Substitutions in a minibinder against KaiB

The starting design is a 79-residue minibinder that rests a short strand and two helices against the circadian clock protein KaiB from Acuticoccus. All structures and binding outcomes here are computer predictions, not measurements.

Target sequence: MIFRLSLYISGESARSYAAIRHIQAIARSHLTDRHELEFIDVLKDPERAERAKIMATPTLVREFPGPRKKIMGEFGDHNAVIQALEIEIYN

Starting binder: SLVVIEEGELVTLEDLLAARRLFLGEVRDALAEARQGLDPGEARELLKRLKATTRTFKFAQIYFPESEEERRRRGGRRR

Structure prediction before any mutation:
């Protein structure tokens, strides 16, 4: 099963890079070879963020599997993110 | 901590407050950067980031749950 993930960030800030690092690490450790990860910078593409109903950055969106989930916060607690993504359920 | 919103769920007051905390955190971080001194290019980039953050938070402010009366009046719309 391929997880499709979109990470919405705001510019090339320390907060954006931290979010990227954490999500990439989680994908590497728990979704090896079964994920697609896209980064969307709301500064560069604000209309896409509006269509996705992003309320804050960083926000991680699980596009697939459904139903679609938006996960807001800081992603340093990897276990919390793994549980929110429900990775074990779709293993 | 994390706030999770699933497709089809109504945005709650708690979700909006979580978005507000992230917005205020981004403002706080921007102020800390400014206190360190910024050249004109850095200042422009900071302002672009704050504008994008503000636009995102304003969008959250207009998203409200459907009223209970609307649901009842429409024969319990399935949402």
């Amino acid at each position: 099963m391929i997880f499709r993930l979109s990470l919405y960030i705001s510019g090339e800030s320390a907060r954006s890079y931290a979010a990227i690092r954490h999500i990439q690490a989680i994908a590497r450790s728990h979704l090896t070879d079964r994920h697609e990860l896209e980064f969307i910078d709301v500064l560069k593409d604000p209309e896409r963020a509006e269509r996705a109903k992003i309320m804050a950055t960083p926000t991680l969106v699980r596009e697939f599997p459904g139903p679609r989930k938006k996960i807001m916060g800081e992603f340093g607690d990897h276990n919390a993110v793994i549980q929110a993504l429900e990775i074990e359920i779709y293993n | 901590s994390l706030v999770v919103i699933e497709e089809g769920e109504l945005v709650t007051l708690e979700d909006l407050l979580a978005a507000r905390r992230l917005f205020l955190g981004e403002v706080r971080d921007a102020l800390a950067e400014a206190r360190q001194g910024l050249d004109p290019g850095e200042a422009r980039e900071l302002l672009k980031r704050l504008k994008a953050t503000t636009r995102t938070f304003k969008f959250a402010q207009i998203y409200f749950p459907e009223s209970e009366e609307e649901r009842r009046r429409r024969g319990g719309r399935r949402r």

The binder's Val3, Ile5 and Glu7 form backbone hydrogen bonds with target Met72, Lys70 and Arg68. Its first helix lies over target Met55 and Ala56 and extends to Arg15, while its second covers target Leu43, Glu50 and the loop from Lys53 to Ala56. Every substitution is made in the binder, on the parent, meaning the best design so far.

Design 1. Versus the parent, leucine 2 to valine with glutamate 26 to tyrosine is predicted to bind far worse. The parent's Leu2 nestles among target Ile71, Phe75, Ala80 and Val81, and its Glu26 hydrogen-bonds to target Thr57. Valine may be too short or tyrosine too bulky, but the variant cannot be placed reliably enough to tell.

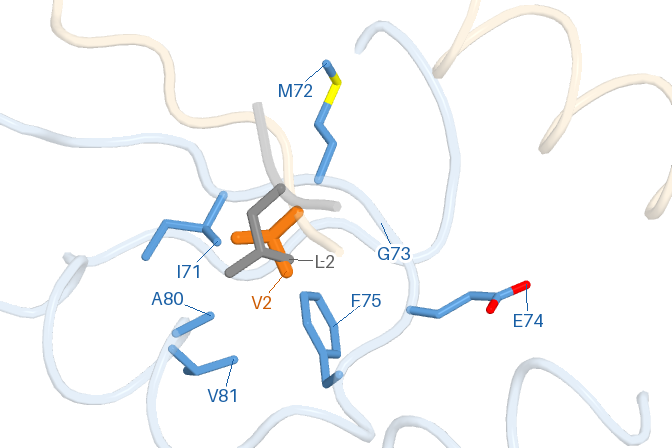
Leucine 2 to valine near target Ile71, Phe75, Ala80 and Val81, with the old side chain gray, the new one orange and target residues blue. Here and below, any dashes link polar atoms that lie close in one sampled model; the text counts only contacts that most of the models share.

Design 2. The variant with glutamate 6 to aspartate and leucine 22 to valine is expected to show far weaker binding than the parent. Both substitutions shorten a contacting side chain: Glu6 meets target Pro67, and Leu22 spans target Ala56, Met72 and Gly73. Lost reach is a plausible cause, although no dependable complex emerges.

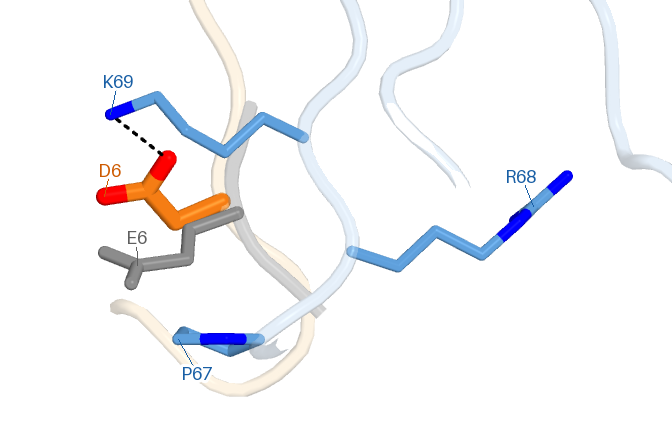
Glutamate 6 to aspartate beside target Pro67, Arg68 and Lys69.

Design 3. In this binder, alanine 19 to glycine with lysine 48 to threonine sharply reduces predicted binding. In the parent, Ala19 touches target Met55 and Lys48 touches target Leu43; the variant's position is uncertain. Glycine and threonine both favor helices less than the residues they replace, so the fold may suffer along with the contacts.

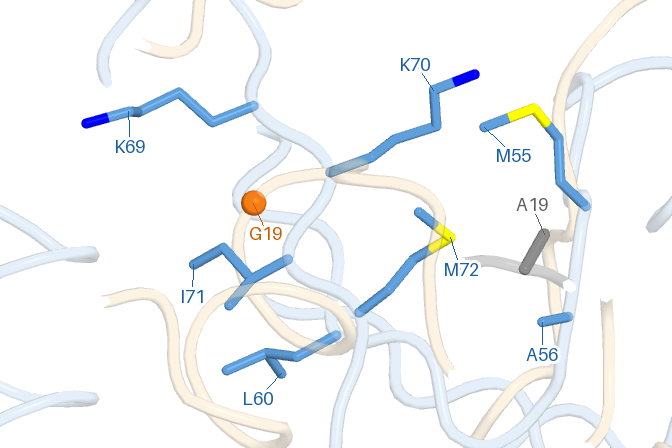
Alanine 19 to glycine, with the variant laid onto the parent's pose, near target Met55, Ala56 and Met72.

Design 4. With isoleucine 5 to valine and threonine 53 to leucine, the variant underperforms the parent in modelled binding. Val5 keeps the backbone bond to target Lys70 but no longer reaches Met55. Leu53 meets target Thr57, where threonine only grazed target Ser10. The new contact may not repay the lost nonpolar packing, though either substitution could be responsible.

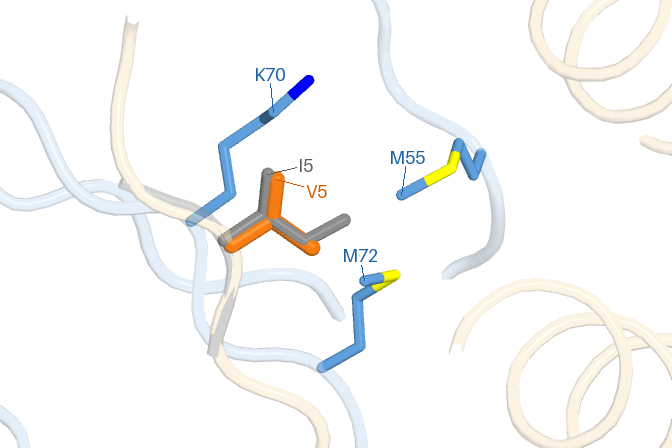
Isoleucine 5 to valine among target Met55, Lys70 and Met72.

Design 5. Versus the parent, isoleucine 5 to leucine with glutamate 26 to tyrosine is computed to bind far worse. No trustworthy arrangement shows what becomes of Ile5's contacts with target Met55 and Lys70, or Glu26's with target Arg15 and Thr57. Tyr26 is shared with design 1, which makes it a suspect without isolating it.

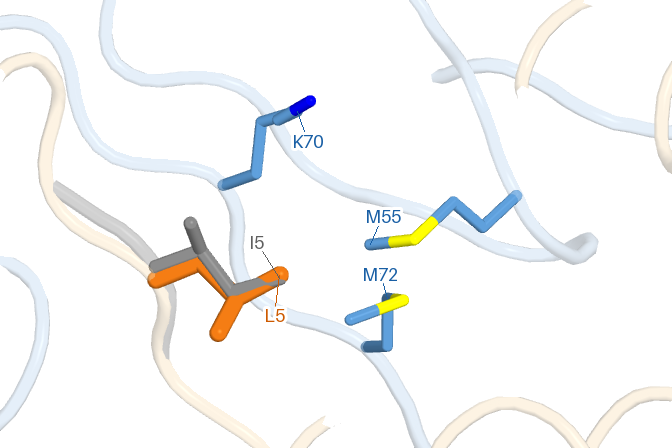
Isoleucine 5 to leucine among target Met55, Lys70 and Met72.

Design 6. The variant with valine 4 to methionine and glutamate 7 to arginine is expected to show much weaker binding than the parent. Val4 originally lies against target Ile71, and Glu7 against target Arg68. The new contacts are unresolved, but losing a strand-favoring valine and bringing two arginines together could each unsettle the strand pairing.

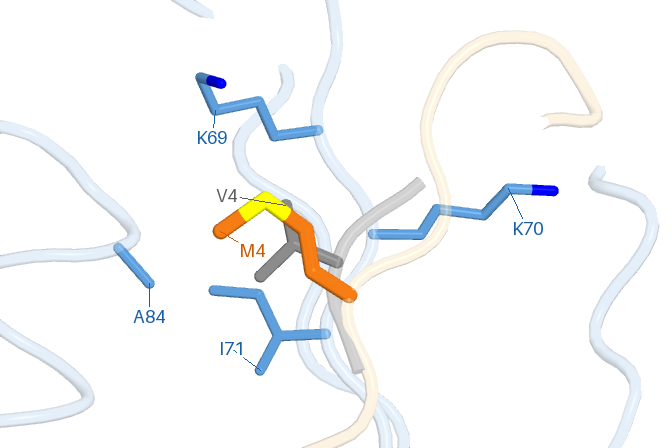
Valine 4 to methionine near target Lys69, Lys70, Ile71 and Ala84.

Design 7. In this binder, arginine 20 to glutamate boosts predicted binding. The position is on the first helix, and neither residue makes lasting contact with the target, so direct contacts do not explain the gain. An effect on the binder's charge balance is possible. This design becomes the parent, carrying Glu20 forward.

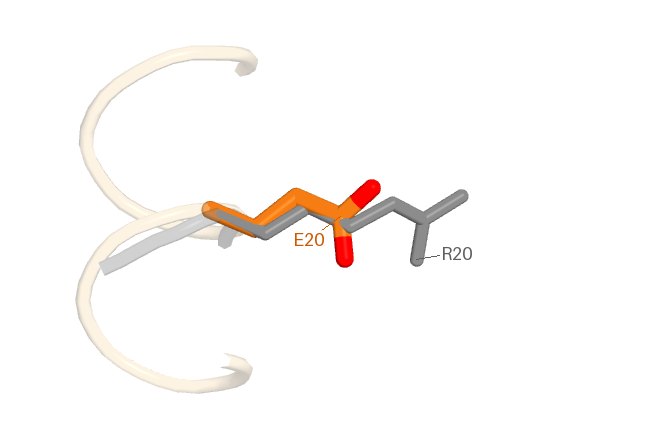
Arginine 20 to glutamate, with no target residue close enough to draw.

Design 8. With glutamate 7 to glutamine and alanine 60 to glycine, computed binding falls short of the parent's. Gln7 retains the backbone bond to target Arg68 but loses the salt bridge that glutamate makes in this parent. Gly60 only brushes target Met55, which alanine's methyl group rested against. Either loss could matter, despite a new contact between binder Arg49 and target Leu43.

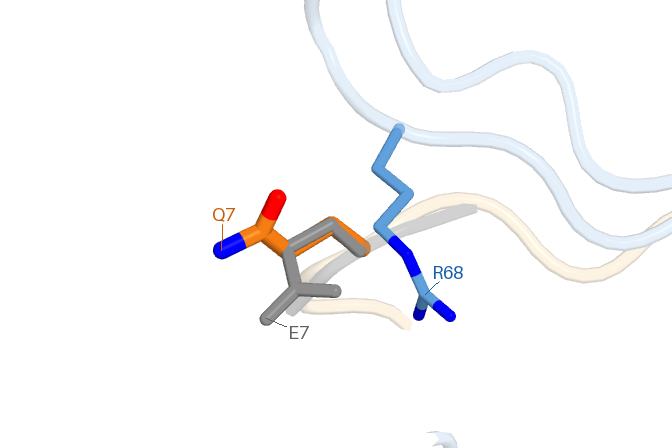
Glutamate 7 to glutamine beside target Arg68.

Design 9. Versus the parent, alanine 52 to methionine with arginine 55 to phenylalanine is predicted to bind worse. On the second helix, Ala52 meets target Leu43 and Arg55 meets target Pro46. Their replacements achieve less: Met52 skims target Val42, and Phe55 finds no stable partner. Binder Thr56 also loses target Ile54, suggesting that the larger nonpolar groups disturb how the helix sits.

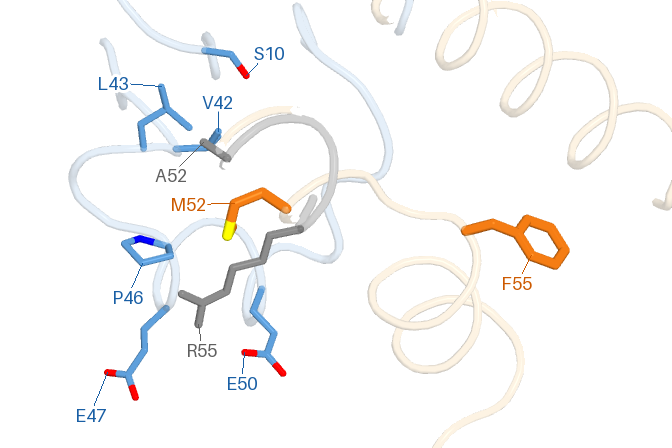
Alanine 52 to methionine and arginine 55 to phenylalanine near target Val42, Leu43, Pro46 and Glu50.

Design 10. The variant with leucine 22 to isoleucine and alanine 60 to leucine is expected to show weaker binding than the parent. Ile22 preserves the contacts with target Ala56, Met72 and Gly73, whereas Leu60 loses target Met55. Binder Val11 also leaves that methionine, and Glu7 loses its salt bridge. Together with design 8, this hints that alanine's size suits position 60.

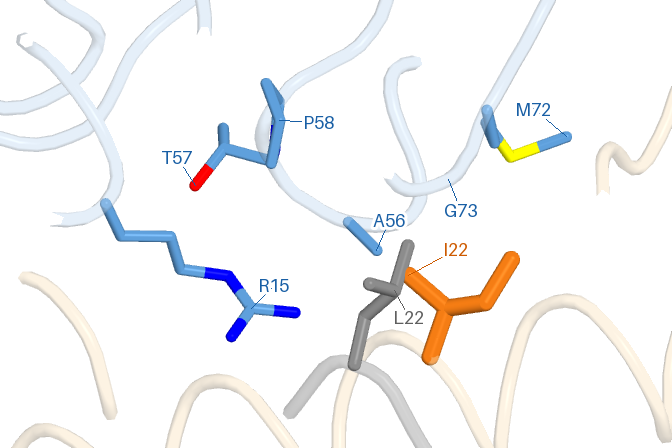
Leucine 22 to isoleucine near target Ala56, Met72 and Gly73.

Design 11. In this binder, valine 4 to arginine greatly reduces predicted binding. The variant has no well-defined placement, but here a single substitution is responsible. A long, charged side chain probably fits poorly where valine meets target Ile71, close to the positive target Lys69. A preference for a compact, branched residue would also fit the methionine result in design 6.

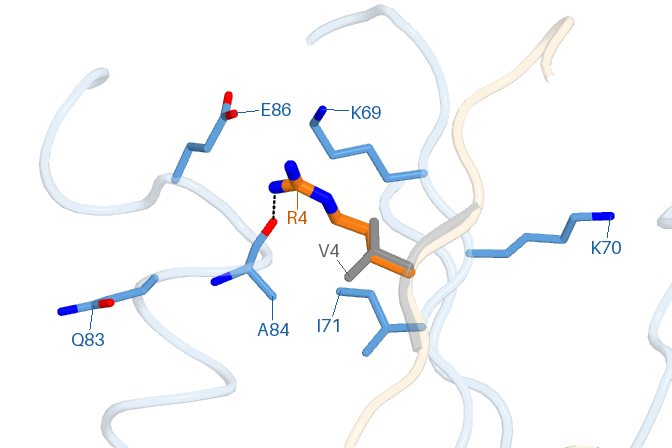
Valine 4 to arginine near target Lys69, Ile71, Ala84 and Glu86.

Design 12. With leucine 31 to arginine and threonine 56 to isoleucine, the variant far outperforms the parent in modelled binding. Ile56 keeps threonine's contacts with target Ile54, Met55 and Ala56 and adds Val42. Trading a hydroxyl for more hydrocarbon plausibly suits this nonpolar patch. Position 31 stays clear of the target but could contribute indirectly, and binder Gly25 gains a backbone hydrogen bond to target Arg15. Both substitutions pass into the new parent.

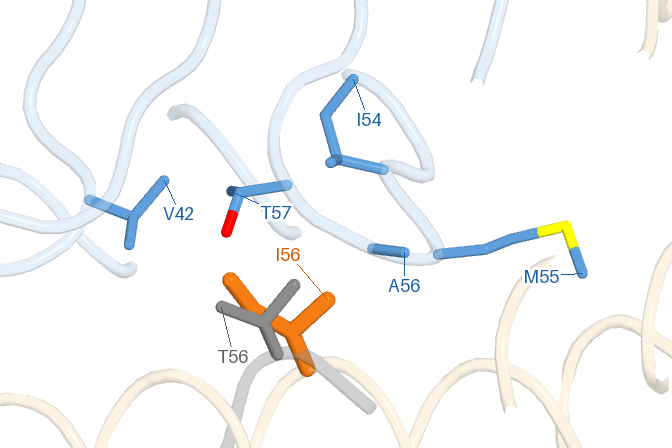
Threonine 56 to isoleucine among target Val42, Ile54, Met55 and Ala56.

Design 13. Versus the parent, glutamate 6 to glutamine with arginine 49 to tyrosine is computed to bind worse. Gln6 gives up this parent's salt bridge to target Lys69, though it also removes a like charge near target Glu86. Tyr49 keeps target Leu43 but exchanges Ser10 and Ser13 for Val42 and a hydrogen bond to the Thr57 backbone. Binder Val4, Val11 and Leu22 each lose some packing, which may outweigh the gains.

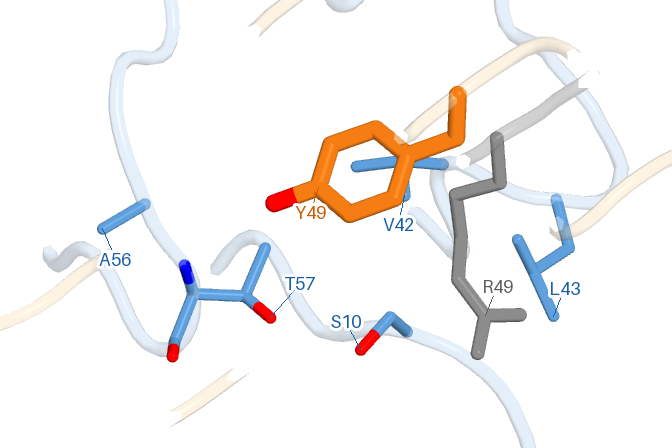
Arginine 49 to tyrosine, with the old binder laid onto the new pose, near target Ser10, Val42, Leu43 and Thr57.

Design 14. The arginine 55 to histidine variant is expected to show binding on par with the parent. Arg55 forms a salt bridge with target Glu50, while His55 has no consistent contact, and binder Ala52 slips off target Leu43. That salt bridge therefore seems to contribute little. The parent is retained.

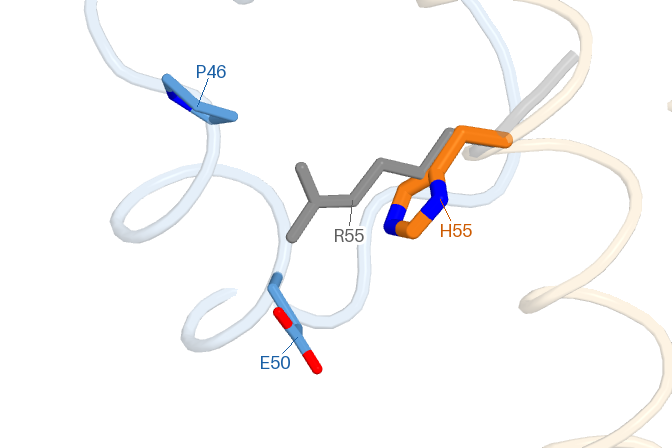
Arginine 55 to histidine near target Pro46 and Glu50.

Design 15. In this binder, glutamate 7 to glutamine with alanine 19 to leucine reduces predicted binding. Gln7 holds the same contacts with target Arg68, and Leu19 reaches target Met72 as well as Met55. However, binder Val4, Ile5 and Leu22 lose packing against target Lys69, Lys70 and Ala56, respectively. The larger leucine may displace its neighbors, though its effect is not isolated.

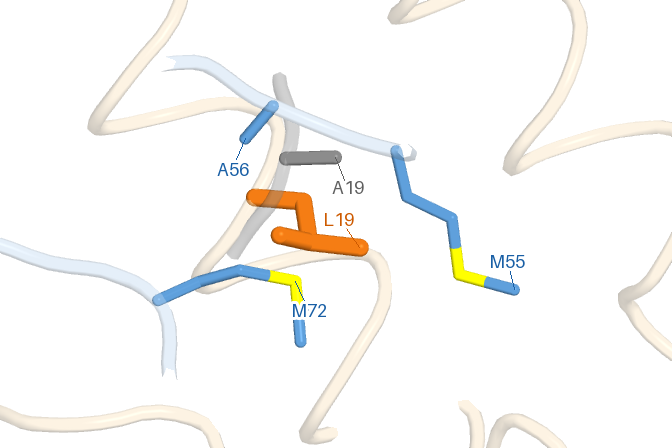
Alanine 19 to leucine near target Met55, Ala56 and Met72.

Design 16. With glutamate 6 to arginine and phenylalanine 59 to glycine, computed binding falls far below the parent's. Arg6 puts a positive charge beside target Lys69, where glutamate formed a salt bridge. Gly59 removes the side chain resting on target Glu50 and may loosen the second helix. Repulsion and lost packing could both contribute.

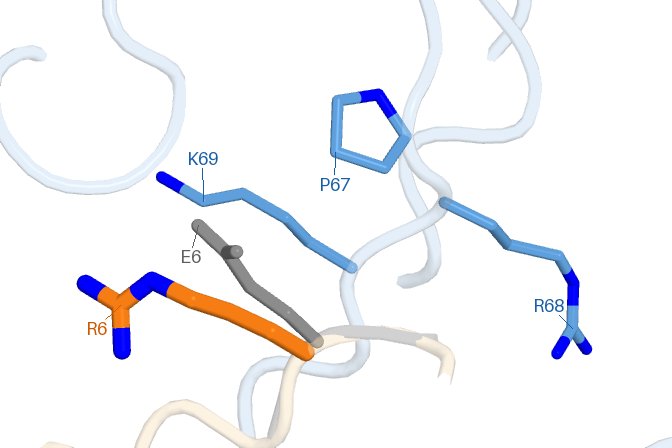
Glutamate 6 to arginine beside target Pro67, Arg68 and Lys69.

Design 17. Versus the parent, glycine 25 to alanine with tyrosine 63 to phenylalanine is predicted to bind about equally well. Ala25 only grazes target Arg15, losing glycine's backbone hydrogen bond. Phe63 cannot bond to the backbone of target Glu50 as tyrosine does, but its ring still covers target Lys53 and Met55. Neither hydrogen bond appears essential, and the parent stays.

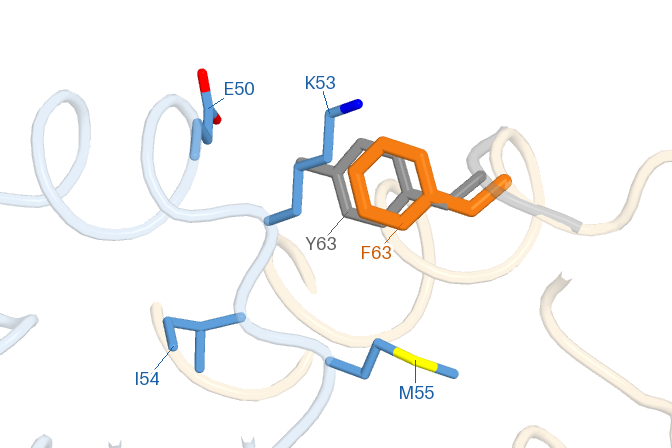
Tyrosine 63 to phenylalanine near target Glu50, Lys53 and Met55.

Design 18. The variant with glutamate 26 to histidine and phenylalanine 59 to leucine is expected to show stronger binding than the parent. His26 stays against target Arg15, trading the salt bridge for hydrogen bonds to both the backbone and side chain of target Thr57. Leu59 maintains phenylalanine's contact with target Glu50. Histidine's compact polar ring may fit where tyrosine's does not, though leucine could share the credit. Both substitutions are carried forward.

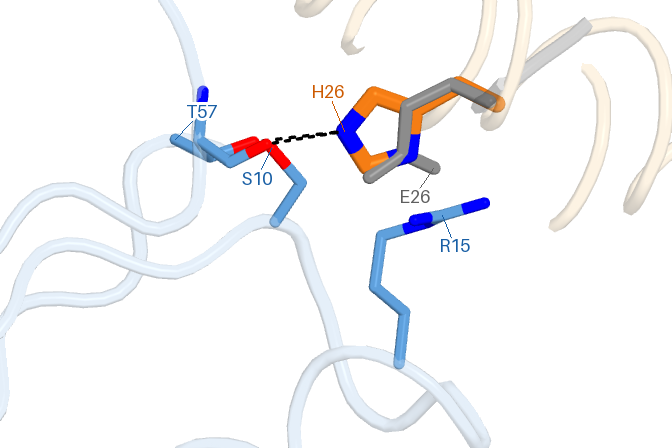
Glutamate 26 to histidine near target Ser10, Arg15 and Thr57.

Design 19. In this binder, glutamate 6 to tyrosine with tyrosine 63 to phenylalanine strongly reduces modelled binding. Tyr6 keeps target Pro67 and adds packing and a hydrogen bond with Lys69, while Phe63 keeps target Lys53 but loses Met55. These contacts hardly explain so large a drop. Because Phe63 is tolerated in design 17, losing Glu6 is the likelier cause, although the parents differ.

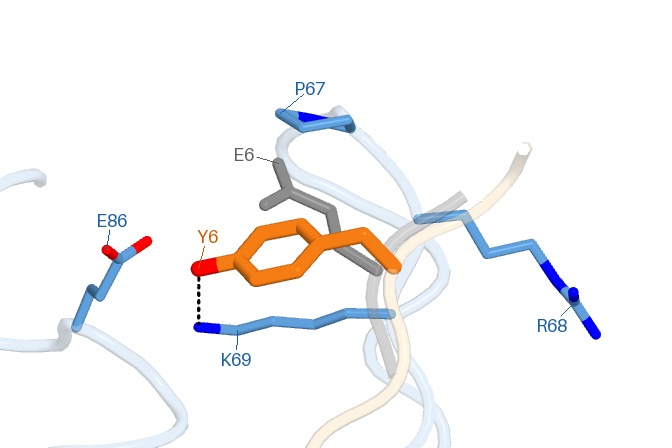
Glutamate 6 to tyrosine near target Pro67, Lys69 and Glu86.

The best overall is design 18, predicted to bind far better than the starting design. It carries arginine 20 to glutamate, glutamate 26 to histidine, leucine 31 to arginine, threonine 56 to isoleucine and phenylalanine 59 to leucine, and its interface is modelled with confidence.

Final binder: SLVVIEEGELVTLEDLLAAERLFLGHVRDARAEARQGLDPGEARELLKRLKATTRIFKLAQIYFPESEEERRRRGGRRR

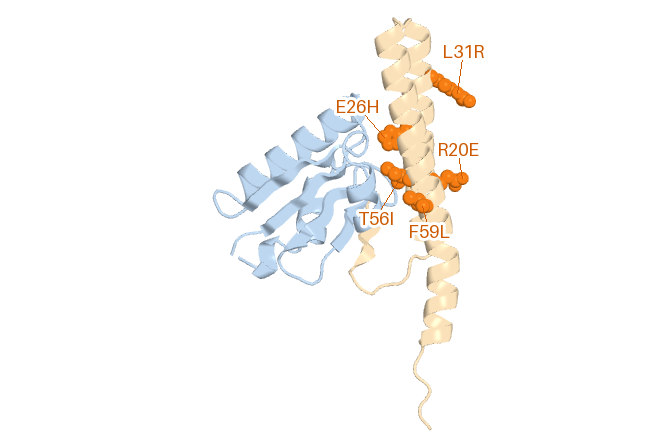
The whole final complex, with the target pale blue, the binder pale orange and side chains that differ from the start as orange spheres.

The predictions favor a binder strand that pairs with the target backbone from Arg68 to Met72 and presents nonpolar side chains at Leu2, Val4 and Ile5. The evidence is most direct for compact Val4 against target Ile71. Glutamates at binder positions 6 and 7 appear to suit target Lys69 and Arg68: every design replacing either fares worse, though always with a second substitution present.

On the helices, the predictions favor closely fitted nonpolar cover around target Met55 and Ala56: alanine at binder positions 19 and 60, leucine at 22, and isoleucine at 56 reaching target Val42. At the polar edge, they favor binder His26 hydrogen-bonding to target Thr57, with binder Asp29 still paired to target Arg15. Leucine suffices at binder position 59 and an aromatic ring at 63 covers target Lys53 and Met55, while binder Arg55's salt bridge seems dispensable. Binder Glu20 helps without a direct contact.

The clearest thing to avoid is arginine at binder position 4. Paired substitutions also argue against positive charge at 6 or 7, tyrosine at 26, shorter side chains at 2, 5 or 22, glycine at 19, 59 or 60, and extra bulk at 19, 52 or 60.